A minibinder against the PaRep2b protein of Pyrobaculum aerophilum

The surface of PaRep2b covered by this 65-residue minibinder combined a hydrophobic stretch of helix near the N-terminus, an arginine-bearing loop and strand, and a tyrosine leading into a further helical segment. All structures and effects on binding described here were predicted by computation, and none was measured in the laboratory.

The target sequence was: MAKARGLPELVEEYLKPAIEAETVDPRGLVVEEAERGIKAVIRDVRVMREGGRPRVIVEYEVNGVTKSFSFIWGVTTRGRVIAGVNLNDERALALAALLDDETIRGKRNVVTLYAKHLFALARLKGVGWELLSWYAGVMRE

The starting binder sequence was: MRYTINGVTVFIDPDEDFNGEDVYAAVVSFIDDDGELQQFIFDSAKTEKEAEPYFEEAVRLLKNQ

Computed backbone of the complex, before any changes:
């Protein structure tokens, strides 16, 4: 997926993770928020198909206890990709690190994710190929 | 509400959230190198007025390339 000629930097920044797909191994990533007393380790991030839609599963460990959360990608009636994820303090910290997006740290309850977040996740080993293949299929290039 | 620069258009458009509830989305739209239309939501809000800052931010980013 080559860099598109003539695209403004905003569009390039959104596509960069897809261009650099599966370059980052998330396992072992330490996420910490000292103010909230959270220190967690990402144990795995993977994708499973559920009715043809990709479900992203995040496993992390806090104080020797493995926890997980997941979210499923879909398409609106206008053809745009979205997902919804239910966030608490731990999940927001983990997801912010996985997305490389600090704005997620402050989000709670159900949060909408967009194509830019799908592209950010695409940089993760074991995740990117599944997400990008699904995205390309729904966009019908 | 719409702004175009260098083949990229930003506009506010009705859409839905993951629950199927109506929102207003700041959408980024362009034609890629293969000639295919690409569109994605920059961010969205329950009202058009609340989506305007997202539109403005997307436009600002396009202008600062």
């Amino acid at each position: 997926m080559a860099k598109a000629r003539g695209l403004p930097e905003l569009v390039e920044e959104y596509l960069k993770p897809a261009i650099e797909a599966e370059t980052v191994d998330p396992r072992g990533l330490v996420v910490e928020e000292a103010e909230r007393g959270i220190k967690a380790v990402i144990r795995d991030v993977r994708v499973m198909r559920e009715g043809g839609r990709p479900r992203v599963i995040v496993e992390y460990e806090v104080n020797g206890v493995t926890k997980s959360f997941s979210f499923i990608w879909g398409v609106t009636t206008r053809g745009r990709v979205i997902a919804g994820v239910n966030l608490n303090d731990e999940r927001a910290l983990a997801l912010a690190a996985l997305l490389d997006d600090e704005t997620i740290r402050g989000k709670r309850n159900v949060v909408t994710l967009y194509a830019k977040h799908l592209f950010a996740l695409a940089r993760l080993k074991g995740v990117g190929w599944e997400l990008l293949s699904w995205y390309a299929g729904v966009m019908r290039e | 509400m719409r702004y175009t620069i260098n083949g990229v258009t930003v506009f506010i458009d009705p859409d839905e959230d993951f629950n199927g509830e109506d929102v207003y989305a700041a959408v980024v739209s362009f034609i890629d190198d293969d000639g295919e239309l690409q569109q994605f939501i920059f961010d969205s809000a329950k009202t058009e007025k609340e989506a305007e800052p997202y539109f403005e931010e997307a436009v600002r980013l396009l202008k600062n390339q």

In the starting model, binder Asp13 and Asp15 formed salt bridges in the region of target Arg78 and Arg80, while the binder's fourth strand ran past target Tyr14, Tyr114 and Ala115. The end of the binder's helix rested on target Leu10. Each mutant carried one replacement and was compared with the reference, meaning the best design up to that point, initially the starting binder.

The first replacement, S44Y, altered a serine in the binder's fourth strand that hydrogen-bonded to target Tyr114. The mutant was predicted to be a looser binder than the reference and was set aside. No reliable bound arrangement emerged, so its contacts could not be read, but a large ring may have been hard to fit so close to Tyr114.

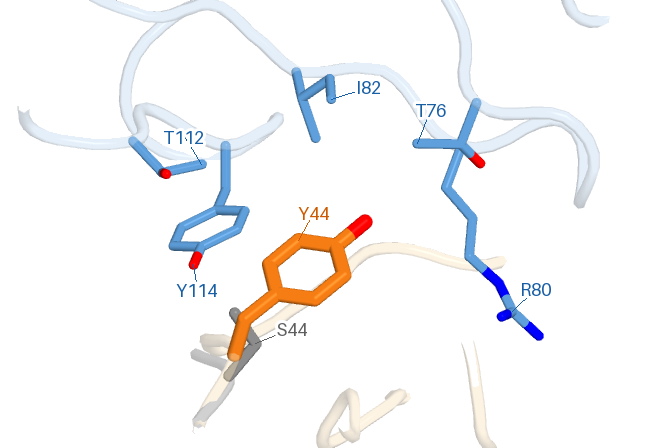
S44Y laid onto the earlier design's pose near target Arg80, Ile82 and Tyr114, with the old side chain in gray, the new one in orange and target residues in blue. Each close-up shows one of several predicted models, with close polar atoms joined by dashes; a bond that most other predictions lack is treated as absent in the text.

L61S changed a leucine in the binder's helix that lay against target Leu10. This mutant was expected to bind less tightly than the reference, and its position on the target was uncertain. A small polar serine would make a poor substitute in a hydrophobic contact, and it also favors a helix less than leucine does.

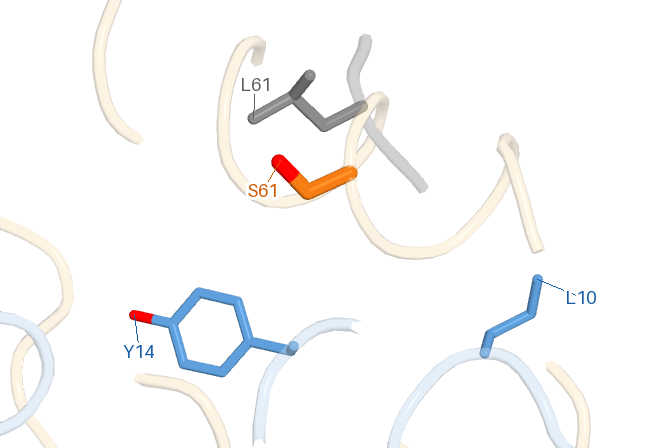
L61S with target Leu10 and Tyr14.

The neighboring binder residue, Leu62, also touched target Leu10 and was exchanged for glutamate in L62E. The computed change in binding was a decrease. The mutant could not be placed with confidence, plausibly because a carboxylate is costly to hold against a nonpolar surface.

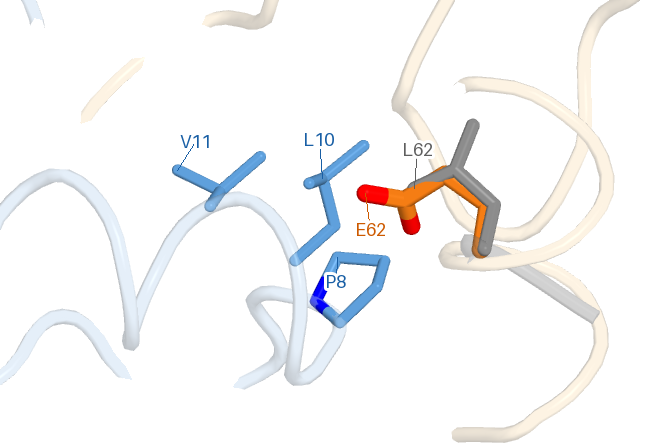
L62E laid onto the earlier design's pose, beside target Pro8, Leu10 and Val11.

F42N replaced a fourth-strand phenylalanine that rested on target Tyr14. Binding held steady, according to the model, and the reference was retained. Asn42 still lay against Tyr14, now hydrogen-bonded to it, and also made a hydrogen bond involving the backbone with target Lys116. These polar interactions may have offset the loss of the ring.

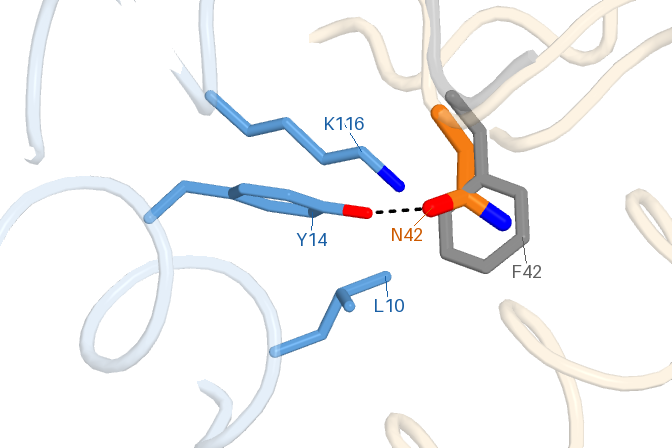
F42N with target Leu10, Tyr14 and Lys116.

In L62K, the binder leucine touching target Leu10 became a lysine. Predicted binding was weaker than that of the reference, and no dependable pose was obtained. Since both charges had fared poorly here, the likelier cause was loss of the hydrophobic leucine rather than the sign of the charge.

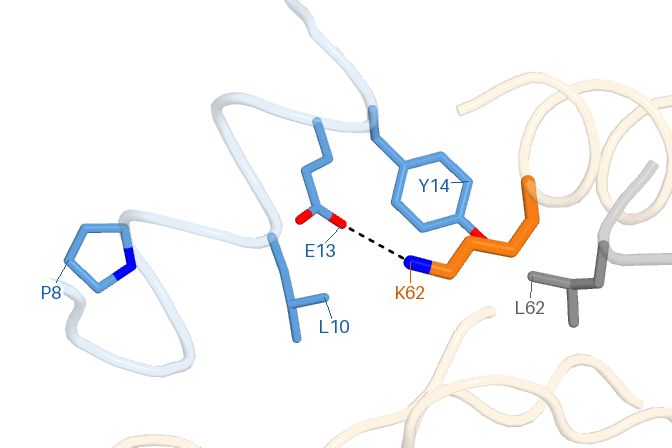
L62K with target Pro8, Leu10, Glu13 and Tyr14.

D43Y concerned a fourth-strand aspartate that only grazed target Tyr114. The modelled mutant was likely a looser binder than the reference, and it had no well-defined position on the target. So marginal a contact did not explain the result, although the added bulk or the missing charge could have mattered.

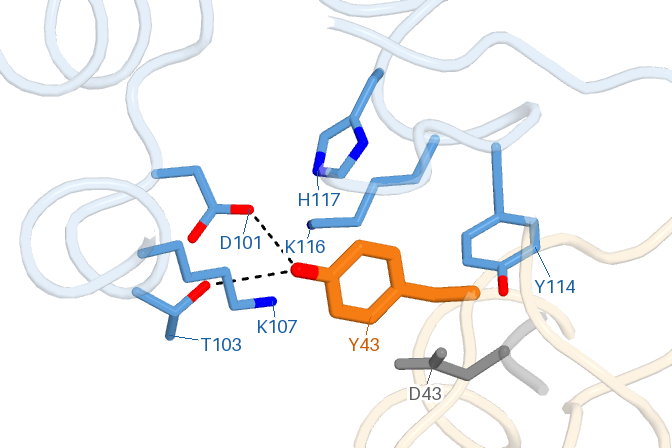
D43Y among target Asp101, Tyr114, Lys116 and His117.

I5V shortened an isoleucine in the binder's first strand that had no persistent contact with the target. The mutant was expected to bind as well as the reference and was not carried forward. Val5 likewise stayed clear of the target, although binder Phe42 lost its contact with target Tyr14. Both residues are β-branched and suit a strand, which probably made the exchange easy to tolerate.

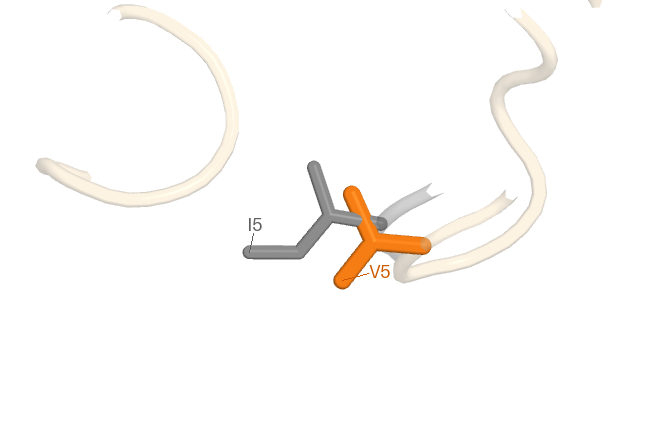
I5V, with no target residue close enough to be drawn.

I41F put a phenylalanine in place of the fourth-strand isoleucine that lay against target Arg80 and Tyr114. The predicted effect was a large decrease in binding, with no credible bound arrangement. Both side chains are hydrophobic, which suggested that shape mattered: a long, rigid ring may not fit where the compact isoleucine did.

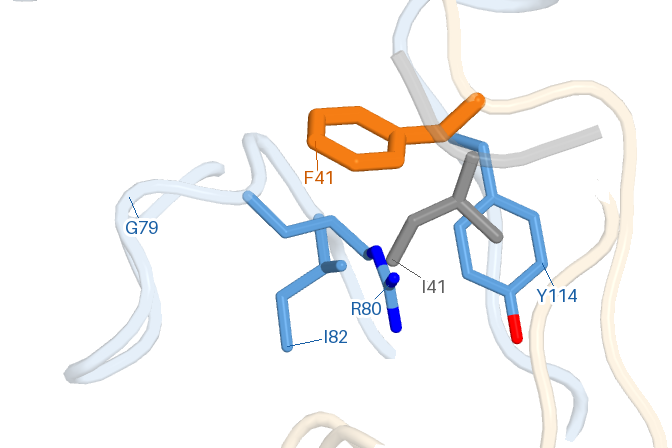
I41F with target Gly79, Arg80, Ile82 and Tyr114.

F42W enlarged the binder ring that rested on target Tyr14. Binding rose sharply in the model, and this mutant became the reference. The binder shifted, with Trp42 lying against target Lys116 and Phe119 and forming a main-chain hydrogen bond with the backbone of Lys116. Binder Asp15 gained a salt bridge to target Arg78, and binder Asp17 and Phe18 reached target Thr112. In exchange, Asp15 left target Thr76 and binder Val8 left target Val11. The broad indole probably suited both the phenyl ring of Phe119 and the aliphatic part of Lys116, seating the binder better as a whole.

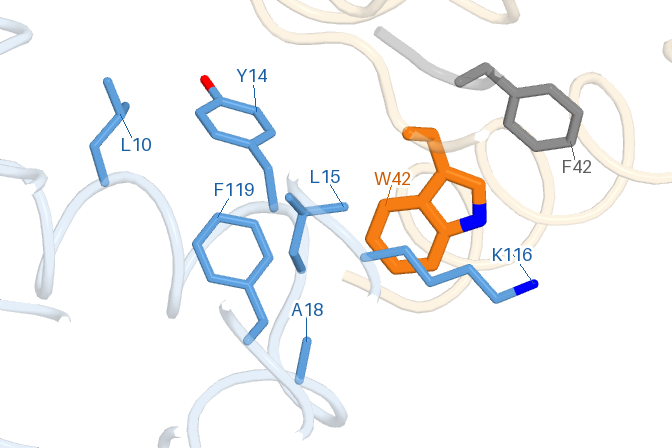
F42W with target Tyr14, Lys116 and Phe119.

On this background, Q38N shortened a fourth-strand glutamine that touched target Met139 and hydrogen-bonded to its backbone. Computed binding was on par with that of the reference, which stayed in place. Asn38 kept the contact but not the hydrogen bond, implying that the bond contributed little.

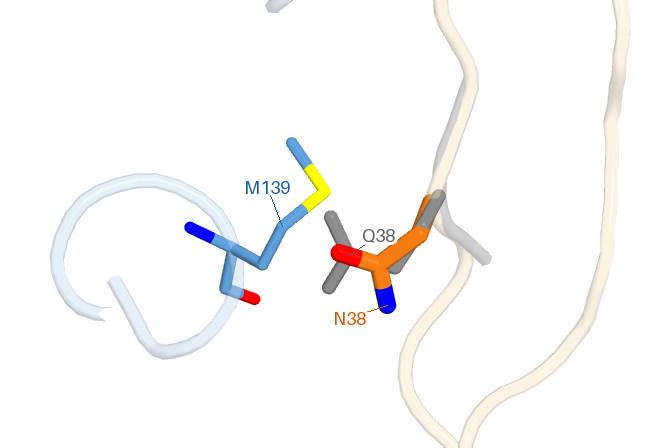
Q38N beside target Met139.

K63F replaced a lysine in the binder's helix that made no lasting contact with the target. The mutant was predicted to be a looser binder than the reference. Phe63 found no partner on the target either. Binder Asp43 was no longer close to the like charge of target Asp101, which would ordinarily be a relief, so the contacts left this outcome unexplained.

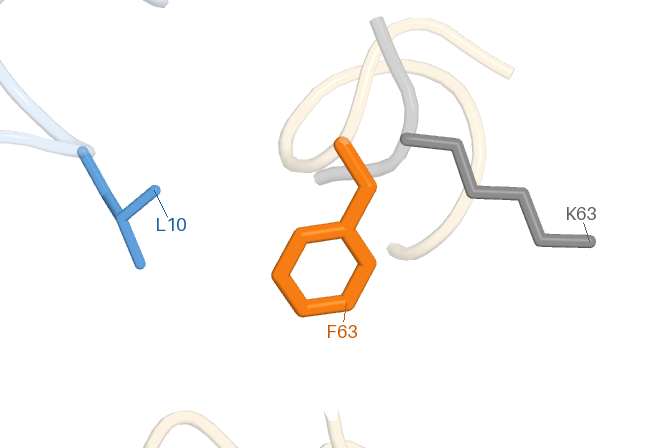
K63F near target Leu10, with the old binder laid onto the new pose.

W42R exchanged the binder tryptophan, which lay against target Lys116 and Phe119 and bonded to the Lys116 backbone, for arginine. This mutant was expected to bind less tightly than the reference. The binder moved, and Arg42 settled against target Leu10 instead. Binder Val8 gained contacts with target Pro8 and Val11, but the Asp15 salt bridge to target Arg78 and the Asp17 contact with target Thr112 were lost. Arginine lacks the broad nonpolar face of an indole, and its charge may have been unwelcome beside Lys116.

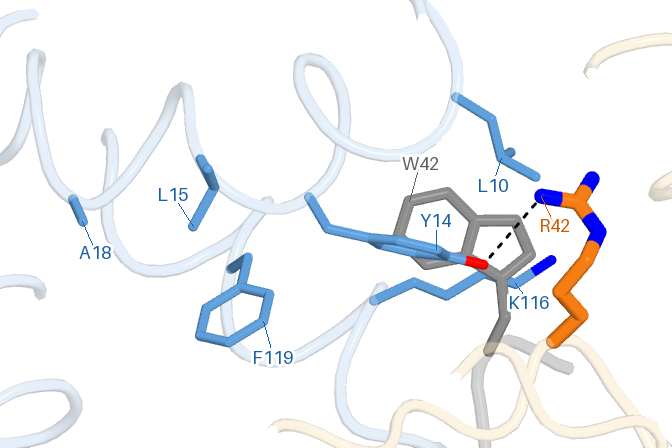
W42R with target Leu10, Lys116 and Phe119.

I41F was then tested in the Trp42 reference, where binder Ile41 touched target Arg80 and Tyr114 and shared a main-chain hydrogen bond with target Ala115. The computed change in binding was a steep decrease, and the mutant could not be positioned reliably. The same result in both backgrounds strengthened the inference that this site could not accommodate a phenyl ring.

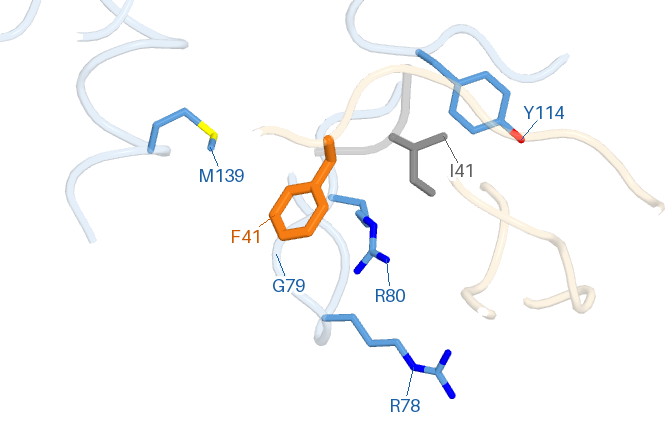
I41F with target Arg78, Arg80 and Tyr114.

S44A removed the hydroxyl from binder Ser44, which in the reference both touched and hydrogen-bonded to target Tyr114. Modelled binding rose, and the mutant, now carrying Trp42 and Ala44, became the reference. Ala44 kept the contact with Tyr114 without the hydrogen bond, while binder Val8 and Phe30 gained contacts with target Pro8. Taken with the earlier tyrosine mutant, this suggested that the site suited a small side chain and did not need a polar one.

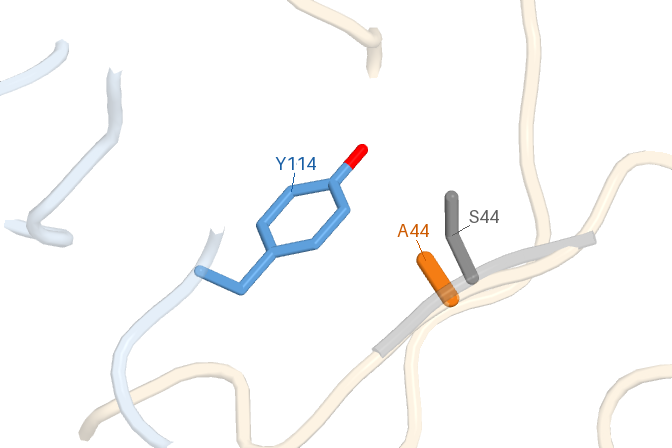
S44A beside target Tyr114.

E57G replaced a glutamate in the binder's helix that formed a salt bridge with target Lys116. Predicted binding was far weaker than that of the reference. Gly57 made no sustained contact, and the binder shifted. Its Val8 and Phe30 left target Pro8 and its Asn19 left target Val110, while Phe30 met target Leu10 and Gln65 met target Tyr14. Loss of the charge pair was a likely cause, but glycine also destabilizes helices, and the two effects could not be separated.

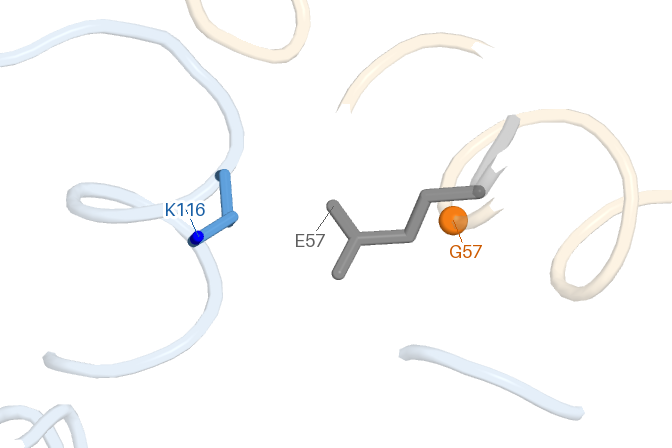
E57G beside target Lys116.

L61A trimmed binder Leu61, which in this reference had no regular contact with the target. The mutant was predicted to be a looser binder and was not kept. Ala61 only brushed target Pro17, the pose changed, and binder Val8 and Phe30 lost target Pro8. Because serine had also been unfavorable here, the leucine's bulk may have helped to hold the binder's own helix in place.

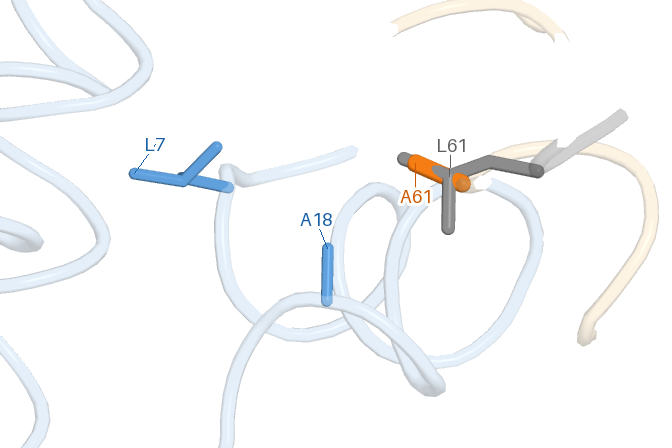
L61A with target Leu7 and Ala18.

The best design overall combined F42W and S44A. It had a confidently modelled interface and was predicted to bind far better than the starting binder.

Its sequence was: MRYTINGVTVFIDPDEDFNGEDVYAAVVSFIDDDGELQQFIWDAAKTEKEAEPYFEEAVRLLKNQ

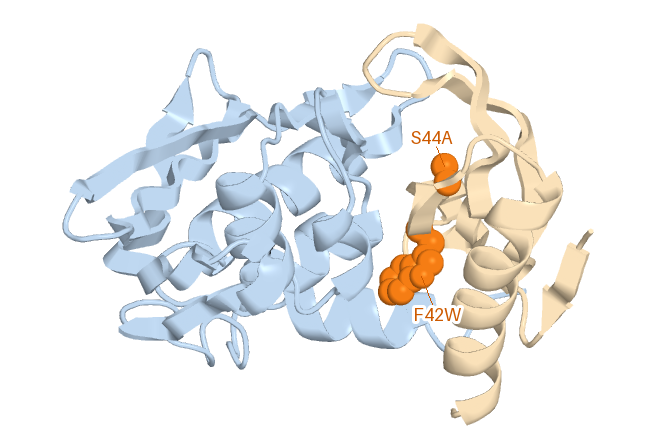
The final complex, with the target in pale blue, the binder in pale orange and the side chains that differ from the start as orange spheres.

Taken together, the predictions favored a binder whose fourth strand fitted closely along target Tyr114, Ala115 and Lys116, secured by main-chain hydrogen bonds. The preferred side chains were a compact isoleucine at binder position 41 against target Arg80 and Tyr114, a broad tryptophan at 42 against Lys116 and Phe119, and a small alanine at 44 against Tyr114. Binder Asp43 and Glu57 supplied acidic partners for Lys116. The modelled interface also included binder Asp13 and Asp15 paired with target Arg78 and Arg80, Phe18 near target Val110 and Thr112, and Phe40 against target Val11, Ala115 and Phe119, although none of these positions was varied.

Leucines were favored at binder positions 61 and 62, even though neither contacted the target steadily in the final model, whereas conservative replacements at 5 and 38 made little difference. The predictions argued against the aromatic residues tried at 41, 43, 44 and 63, arginine at 42, glycine at 57, small side chains at 61 and either charge at 62.